A helical minibinder against a BrnT family toxin

The site on this BrnT family toxin from Pseudomonadota is mostly an exposed helix, where small and branched nonpolar side chains sit among lysines, with arginine-bearing loops nearby. A binder must cover the nonpolar surface without stranding those charges away from water or a partner.

Target sequence: MYVMFDPVKDVANLAKHGVALSFAEALEWAESWVWMDVRRDYGEDRQCALVPNGQRLYFVAFVDRGEVRRVISLRKANQREVKIYVDNN

Starting binder, 66 residues: NPLPLSFAEIQRLGKQILELKEEAGMSIEEAIKYLKKKNAGDPATVEFLKMVFEQAKIDAAEDANQ

Computed backbone of the complex, before any changes:
Amino acid sequence: MYVMFDPVKDVANLAKHGVALSFAEALEWAESWVWMDVRRDYGEDRQCALVPNGQRLYFVAFVDRGEVRRVISLRKANQREVKIYVDNN
Amino acid sequence: NPLPLSFAEIQRLGKQILELKEEAGMSIEEAIKYLKKKNAGDPATVEFLKMVFEQAKIDAAEDANQ
């Protein structure tokens, strides 16, 4: 699995959330909890995940195509999301 | 066509926006406008910053609709 991202979205994500999209390469994807993103009709199979890195949990929106994971947004998980992750693991 | 900026240049611009936001108290919009003026002699950087500004507006509009 290879992470890729749009440079414009990378900078916008860093400005908004304080985390660059390139950080997704460091996430512990084997420990991820993934679901289909149904918040909107995106015209693509957008997925969400809660993914750890050390003792911190991250929320990621992405689209998979083959072995390429296109990361769309990345931020620290909020307290509700941490609880969901703990309850499902 | 890909932007004529290196990955390092793109990362540097992103860090500058974040620093202006967190250290100078600027909004994302204000920080981008400031950097566009500071880099007015570099069209590639100005165009990239315009694209980031438009992405930030899209993101804000999506937040308001949820």
């Amino acid at each position: 699995m290879y992470v890729m991202f749009d440079p414009v979205k990378d900078v916008a994500n860093l400005a908004k959330h304080g985390v660059a999209l390139s950080f997704a390469e460091a996430l512990e994807w084997a420990e991820s909890w993934v679901w289909m993103d149904v918040r909107r009709d995106y015209g693509e199979d957008r997925q969400c995940a809660l993914v750890p890195n050390g003792q911190r949990l991250y929320f990621v929106a992405f689209v998979d195509r083959g072995e390429v994971r296109r990361v769309i947004s990345l931020r620290k998980a909020n307290q509700r999301e941490v609880k969901i992750y703990v309850d499902n693991n | 066509n890909p932007l004529p900026l290196s990955f390092a240049e793109i990362q540097r611009l992103g860090k500058q926006i974040l620093e202006l936001k967190e250290e100078a108290g600027m909004s994302i919009e204000e920080a981008i406008k400031y950097l566009k003026k500071k880099n007015a002699g570099d069209p590639a950087t100005v165009e990239f910053l315009k694209m980031v500004f438009e992405q930030a507006k899209i993101d804000a509009a999506e937040d308001a609709n949820q």

All structures and effects on binding described here were predicted by computation, and none was measured. Each variant made one or two swaps in the baseline, the best binder up to that point.

Variant 1. L18H+F53L changed the binder's Leu18, which lay in helix 1 against target Leu14 and Gly18, and its Phe53, in helix 3 with no consistent target contact. The ranking was essentially unchanged, and the baseline stayed. His18 touched target Ala15 and Gly18 and hydrogen-bonded to the Ala15 backbone, while binder Lys21 lost its bond to that backbone. One bond may simply have replaced another.

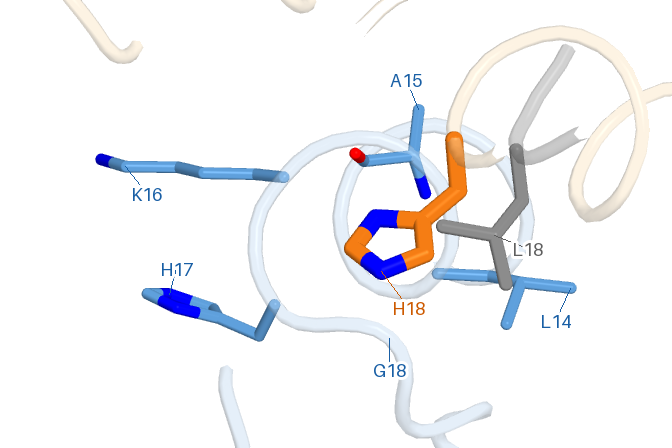
L18H beside target Leu14 to Gly18, with the old side chain gray, the new one orange and target residues blue. The close-ups each come from a single predicted structure, whose polar contacts are dashed; a bond that most other predictions lack is treated as absent in the text.

Variant 2. E62Q removed the charge from a helix 3 glutamate that grazed target Arg40. The variant underperformed in silico. Gln62 kept the same marginal contact, so the cost may reflect lost electrostatic attraction, which does not require close packing.

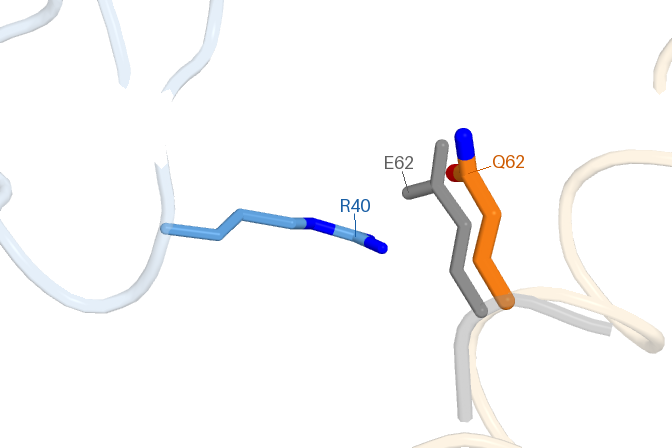
E62Q near target Arg40.

Variant 3. D59V replaced a helix 3 aspartate at the edge of contact with target Ala12 and Lys16. The modelled interface deteriorated sharply, and no reliable bound arrangement emerged. A carboxylate probably suits this lysine-bearing surface better than valine, which is also a poorer helix former.

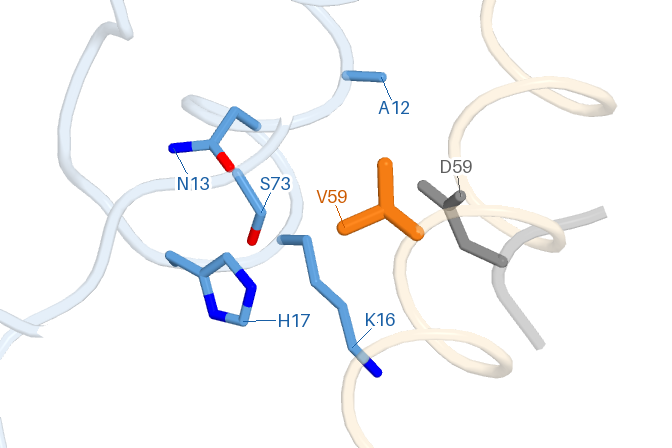
D59V with target Ala12, Asn13, Lys16, His17 and Ser73.

Variant 4. V52L+E62D altered binder Val52, nestled among target Val8, Val11 and Ala12, and shortened binder Glu62, near target Arg40. This pair ranked far lower. The binder could not be placed with confidence. Leucine may have crowded a snug patch, or the shorter acid may have lacked reach.

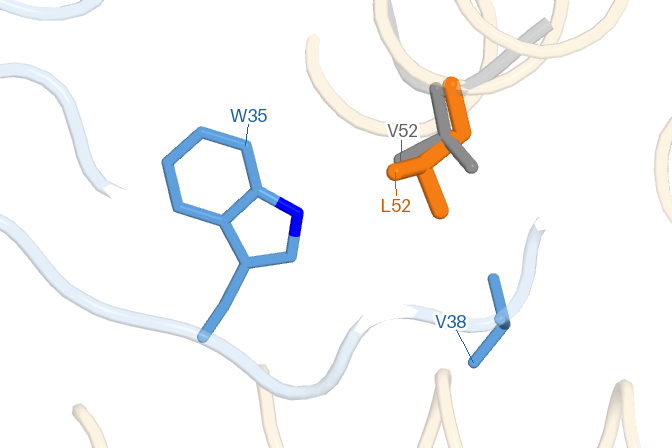
V52L, with the old binder laid onto the new pose and target Trp35 and Val38 drawn.

Variant 5. K21M+Q55E changed binder Lys21, hydrogen-bonded to the backbone of target Ala15 and Lys16, and binder Gln55, resting against target Lys9 and Ala12. The design underperformed badly in silico, leaving its position on the target uncertain. Methionine cannot donate lysine's side-chain hydrogen bonds, a plausible cost, although either swap could have been responsible.

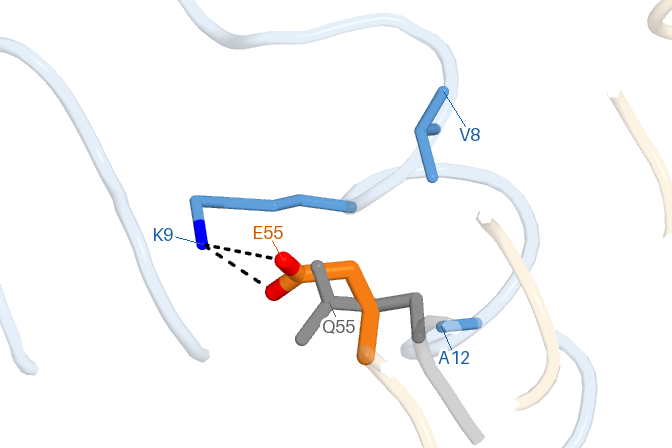
Q55E with target Val8, Lys9 and Ala12.

Variant 6. I28F put an aromatic ring in helix 2, where isoleucine had met target Ala15 and Lys16. It ranked far below the baseline. There was no dependable pose to inspect, but the ring may have been too bulky for the space.

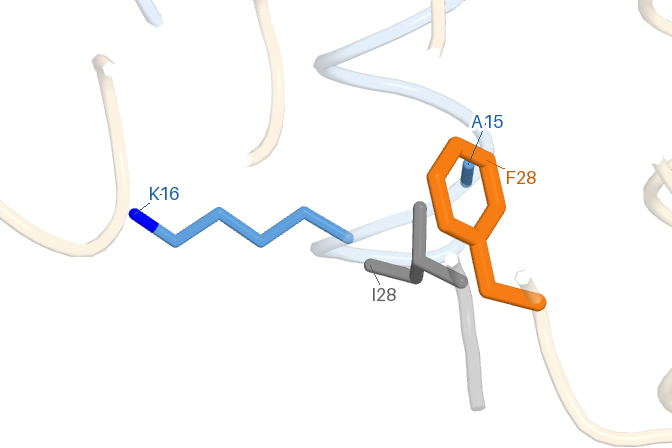
I28F beside target Ala15 and Lys16.

Variant 7. L18W+N65W enlarged binder Leu18, against target Leu14 and Gly18, and binder Asn65, which skimmed target Arg40. The modelled interface deteriorated. Trp18 spread across target Ala15 to Gly18 and Trp65 leaned on target Arg40, but binder Val52 lost touch with target Ala12, among other shifts. The large rings may have gained surface at the expense of the central fit.

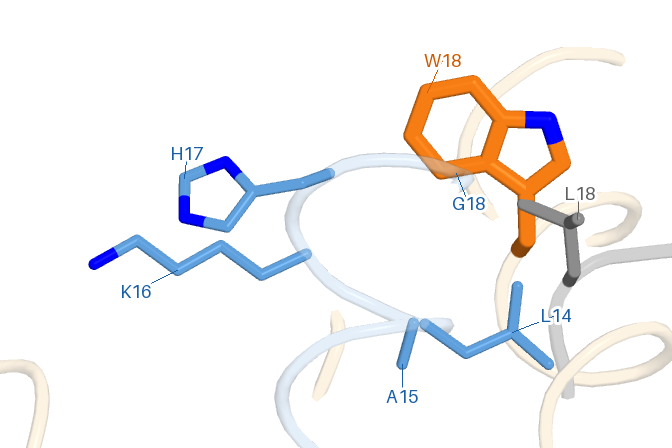
L18W with target Leu14 to Gly18.

Variant 8. Q55Y+E62W introduced two aromatics into helix 3, replacing the glutamine against target Lys9 and Ala12 and the glutamate near target Arg40. The variant ranked much lower and had no trustworthy pose. Losing the acid would be consistent with variant 2, and crowding by tyrosine may have added to the cost.

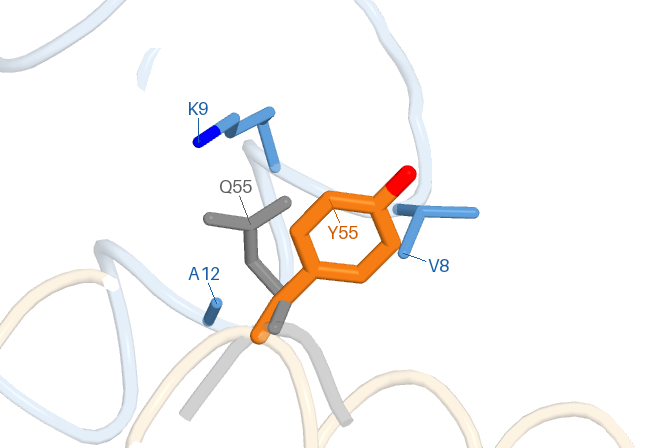
Q55Y with target Val8, Lys9 and Ala12.

Variant 9. L18H+K36I replaced the leucine against target Leu14 and Gly18, along with a helix 2 lysine that had no lasting target contact. It outperformed the starting design in silico and became the baseline. His18 again bonded to the target Ala15 backbone, and binder Ile10, Lys15 and Lys21 gained packing against target Val11, Leu14 and Lys16, respectively. Because variant 1 shared L18H without gaining, the accompanying swaps presumably made the difference. Neither steadily touched the target, so the contacts do not explain how.

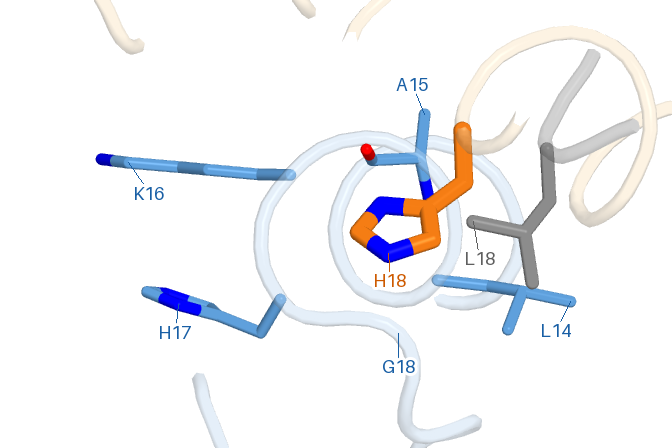
L18H with target Leu14 to Gly18.

Variant 10. F48L+M51K changed two helix 3 residues: Phe48, against target Val8 and Val11, and Met51, against target Val8. The modelled interface improved, and both swaps were carried forward. The new side chains kept those partners, while binder Asp59 formed a salt bridge with target Lys9 and binder Phe7 met target Phe5. The helix may have settled more favorably, though neither swap can be credited alone.

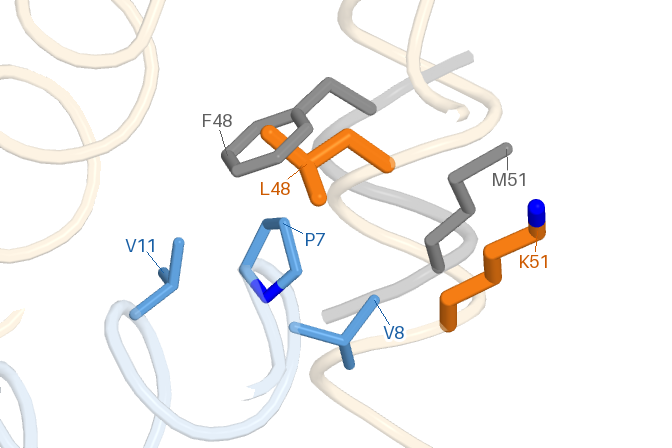
F48L+M51K with target Pro7, Val8 and Val11.

Variant 11. G14L+N65E replaced a helix 1 glycine that lightly touched target Val11, Leu14 and Ala15, and the asparagine close to target Arg40. The ranking fell steeply, with no convincing bound arrangement. Glycine probably lets the helices approach more closely than leucine allows, although a contribution from N65E cannot be excluded.

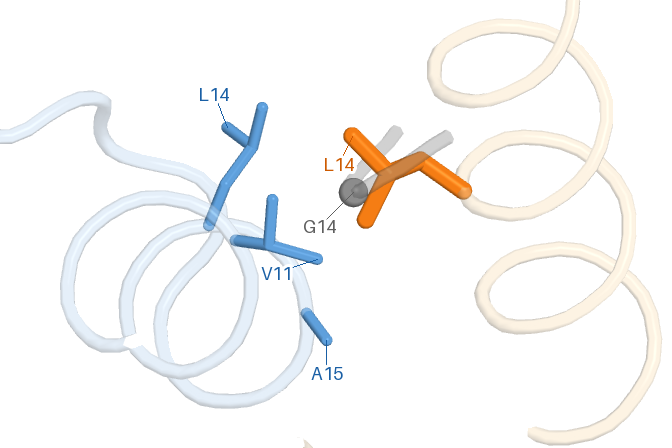
G14L facing target Val11, Leu14 and Ala15.

Variant 12. Q11Y+H18F exchanged two polar residues in helix 1. Gln11 had touched target Leu14 and hydrogen-bonded to target Ser22, and His18 had bonded to the target Ala15 backbone. This variant underperformed in silico. Tyr11 lay against target Leu14 and Ala20, and Phe18 covered target Ala15 to Gly18. Both hydrogen bonds disappeared, as did the salt bridge to target Lys9, and the added packing apparently did not compensate.

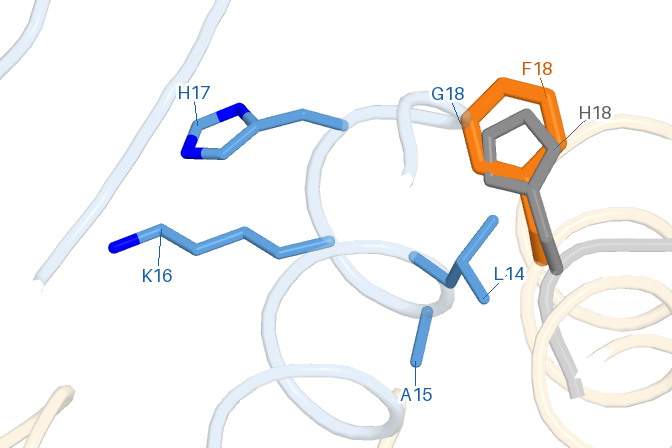
H18F with target Leu14 to Gly18.

Variant 13. I28S+K51M shrank binder Ile28, which rested on target Lys16, and restored methionine in place of binder Lys51, against target Val8. The modelled interface deteriorated greatly. Met51 still met target Val8, but Ser28 had no stable partner, and the salt bridge to target Lys9 was lost. Removal of helix 2's nonpolar contact seemed the likelier cause.

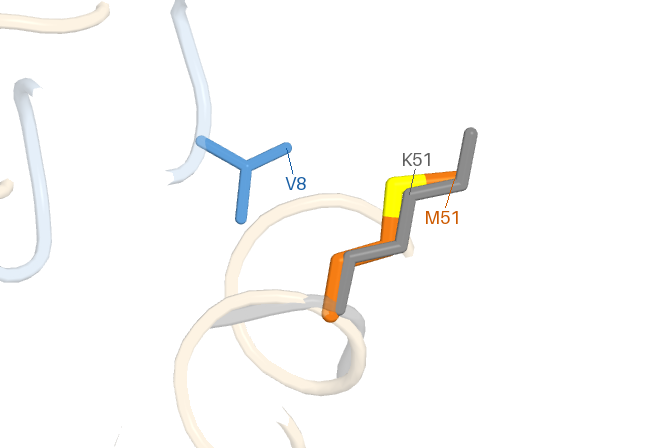
K51M beside target Val8.

Variant 14. I10R placed arginine in helix 1, where isoleucine had contacted target Val11. It ranked far higher and became the baseline. Arg10 reached both Pro7 and Val11 of the target, although binder Phe7 left target Phe5 and binder Gln11 lost its bond to target Ser22. Arginine formed no salt bridge, so its long aliphatic stem may have covered the nonpolar patch while its charged tip stayed in water.

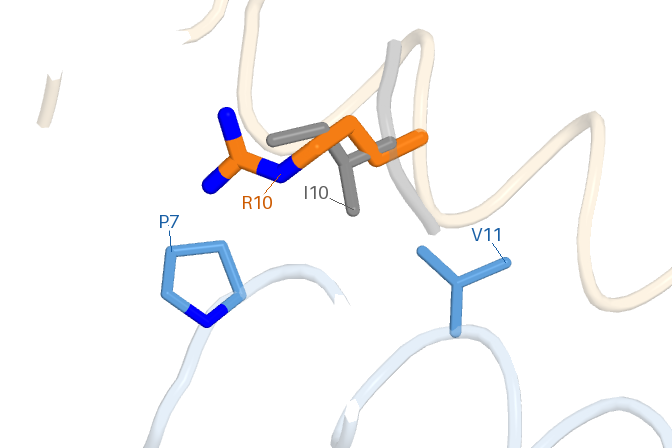
I10R with target Pro7 and Val11.

Variant 15. K51M, now alone, changed the helix 3 lysine lying against target Val8. The variant ranked about level with the baseline, which was retained. Methionine made the same contact, suggesting that either long side chain serves. Although the backgrounds differed, this pointed to I28S as the liability in variant 13 and hinted that F48L mattered more in variant 10.

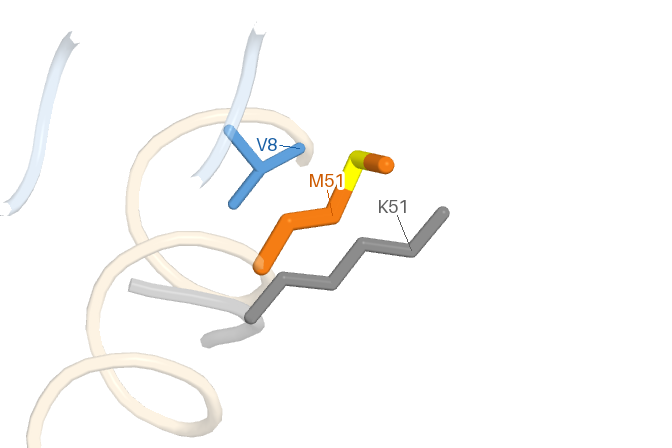
K51M with target Val8.

Variant 16. H18F replaced the histidine that touched target Ala15, His17 and Gly18 and bonded to the Ala15 backbone. The modelled interface held steady, and the swap was not kept. Phe18 had the same neighbors, while binder Lys21 regained hydrogen bonds to the backbone of target Ala15 and Lys16, perhaps compensating for the lost one. Q11Y was therefore the likelier liability in variant 12, though that baseline was different.

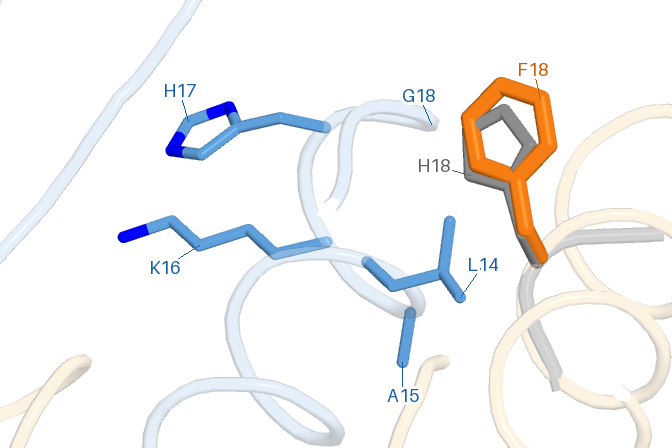
H18F beside target Leu14 to Gly18.

The best design was variant 14, which carried I10R+L18H+K36I+F48L+M51K and ranked far above the start.

Final sequence: NPLPLSFAERQRLGKQIHELKEEAGMSIEEAIKYLIKKNAGDPATVELLKKVFEQAKIDAAEDANQ

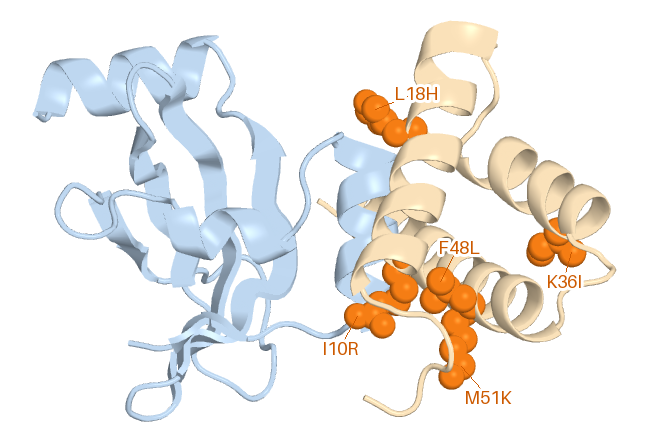
The final complex, with the target pale blue, the binder pale orange and side chains that differ from the start as orange spheres.

Overall, the predictions favored a close, uncrowded fit along the target helix. In binder helix 1, the clearest gain came from Arg10 reaching across target Pro7 and Val11. Histidine and phenylalanine both served at position 18, with binder His18 or Lys21 supplying hydrogen bonds to the backbone at the target helix's end. Position 28 favored a medium aliphatic side chain against target Lys16. In helix 3, lysine or methionine at 51 covered target Val8. Paired swaps gave less certain support for keeping binder Gln11, Gly14, Lys21, Leu48, Val52 and Gln55, and the role of binder Ile36 remained unexplained.

Farther along helix 3, the predictions favored acids: in the final model, binder Asp59, Glu62 and Asp63 formed salt bridges with target Lys9, Arg46 and Lys16, respectively. For stronger predicted binding, the changes to avoid were neutralizing position 59 or 62, placing an aromatic ring at 28 and, more tentatively, shrinking 28 to serine or adding bulk at 11, 14, 52 or 55.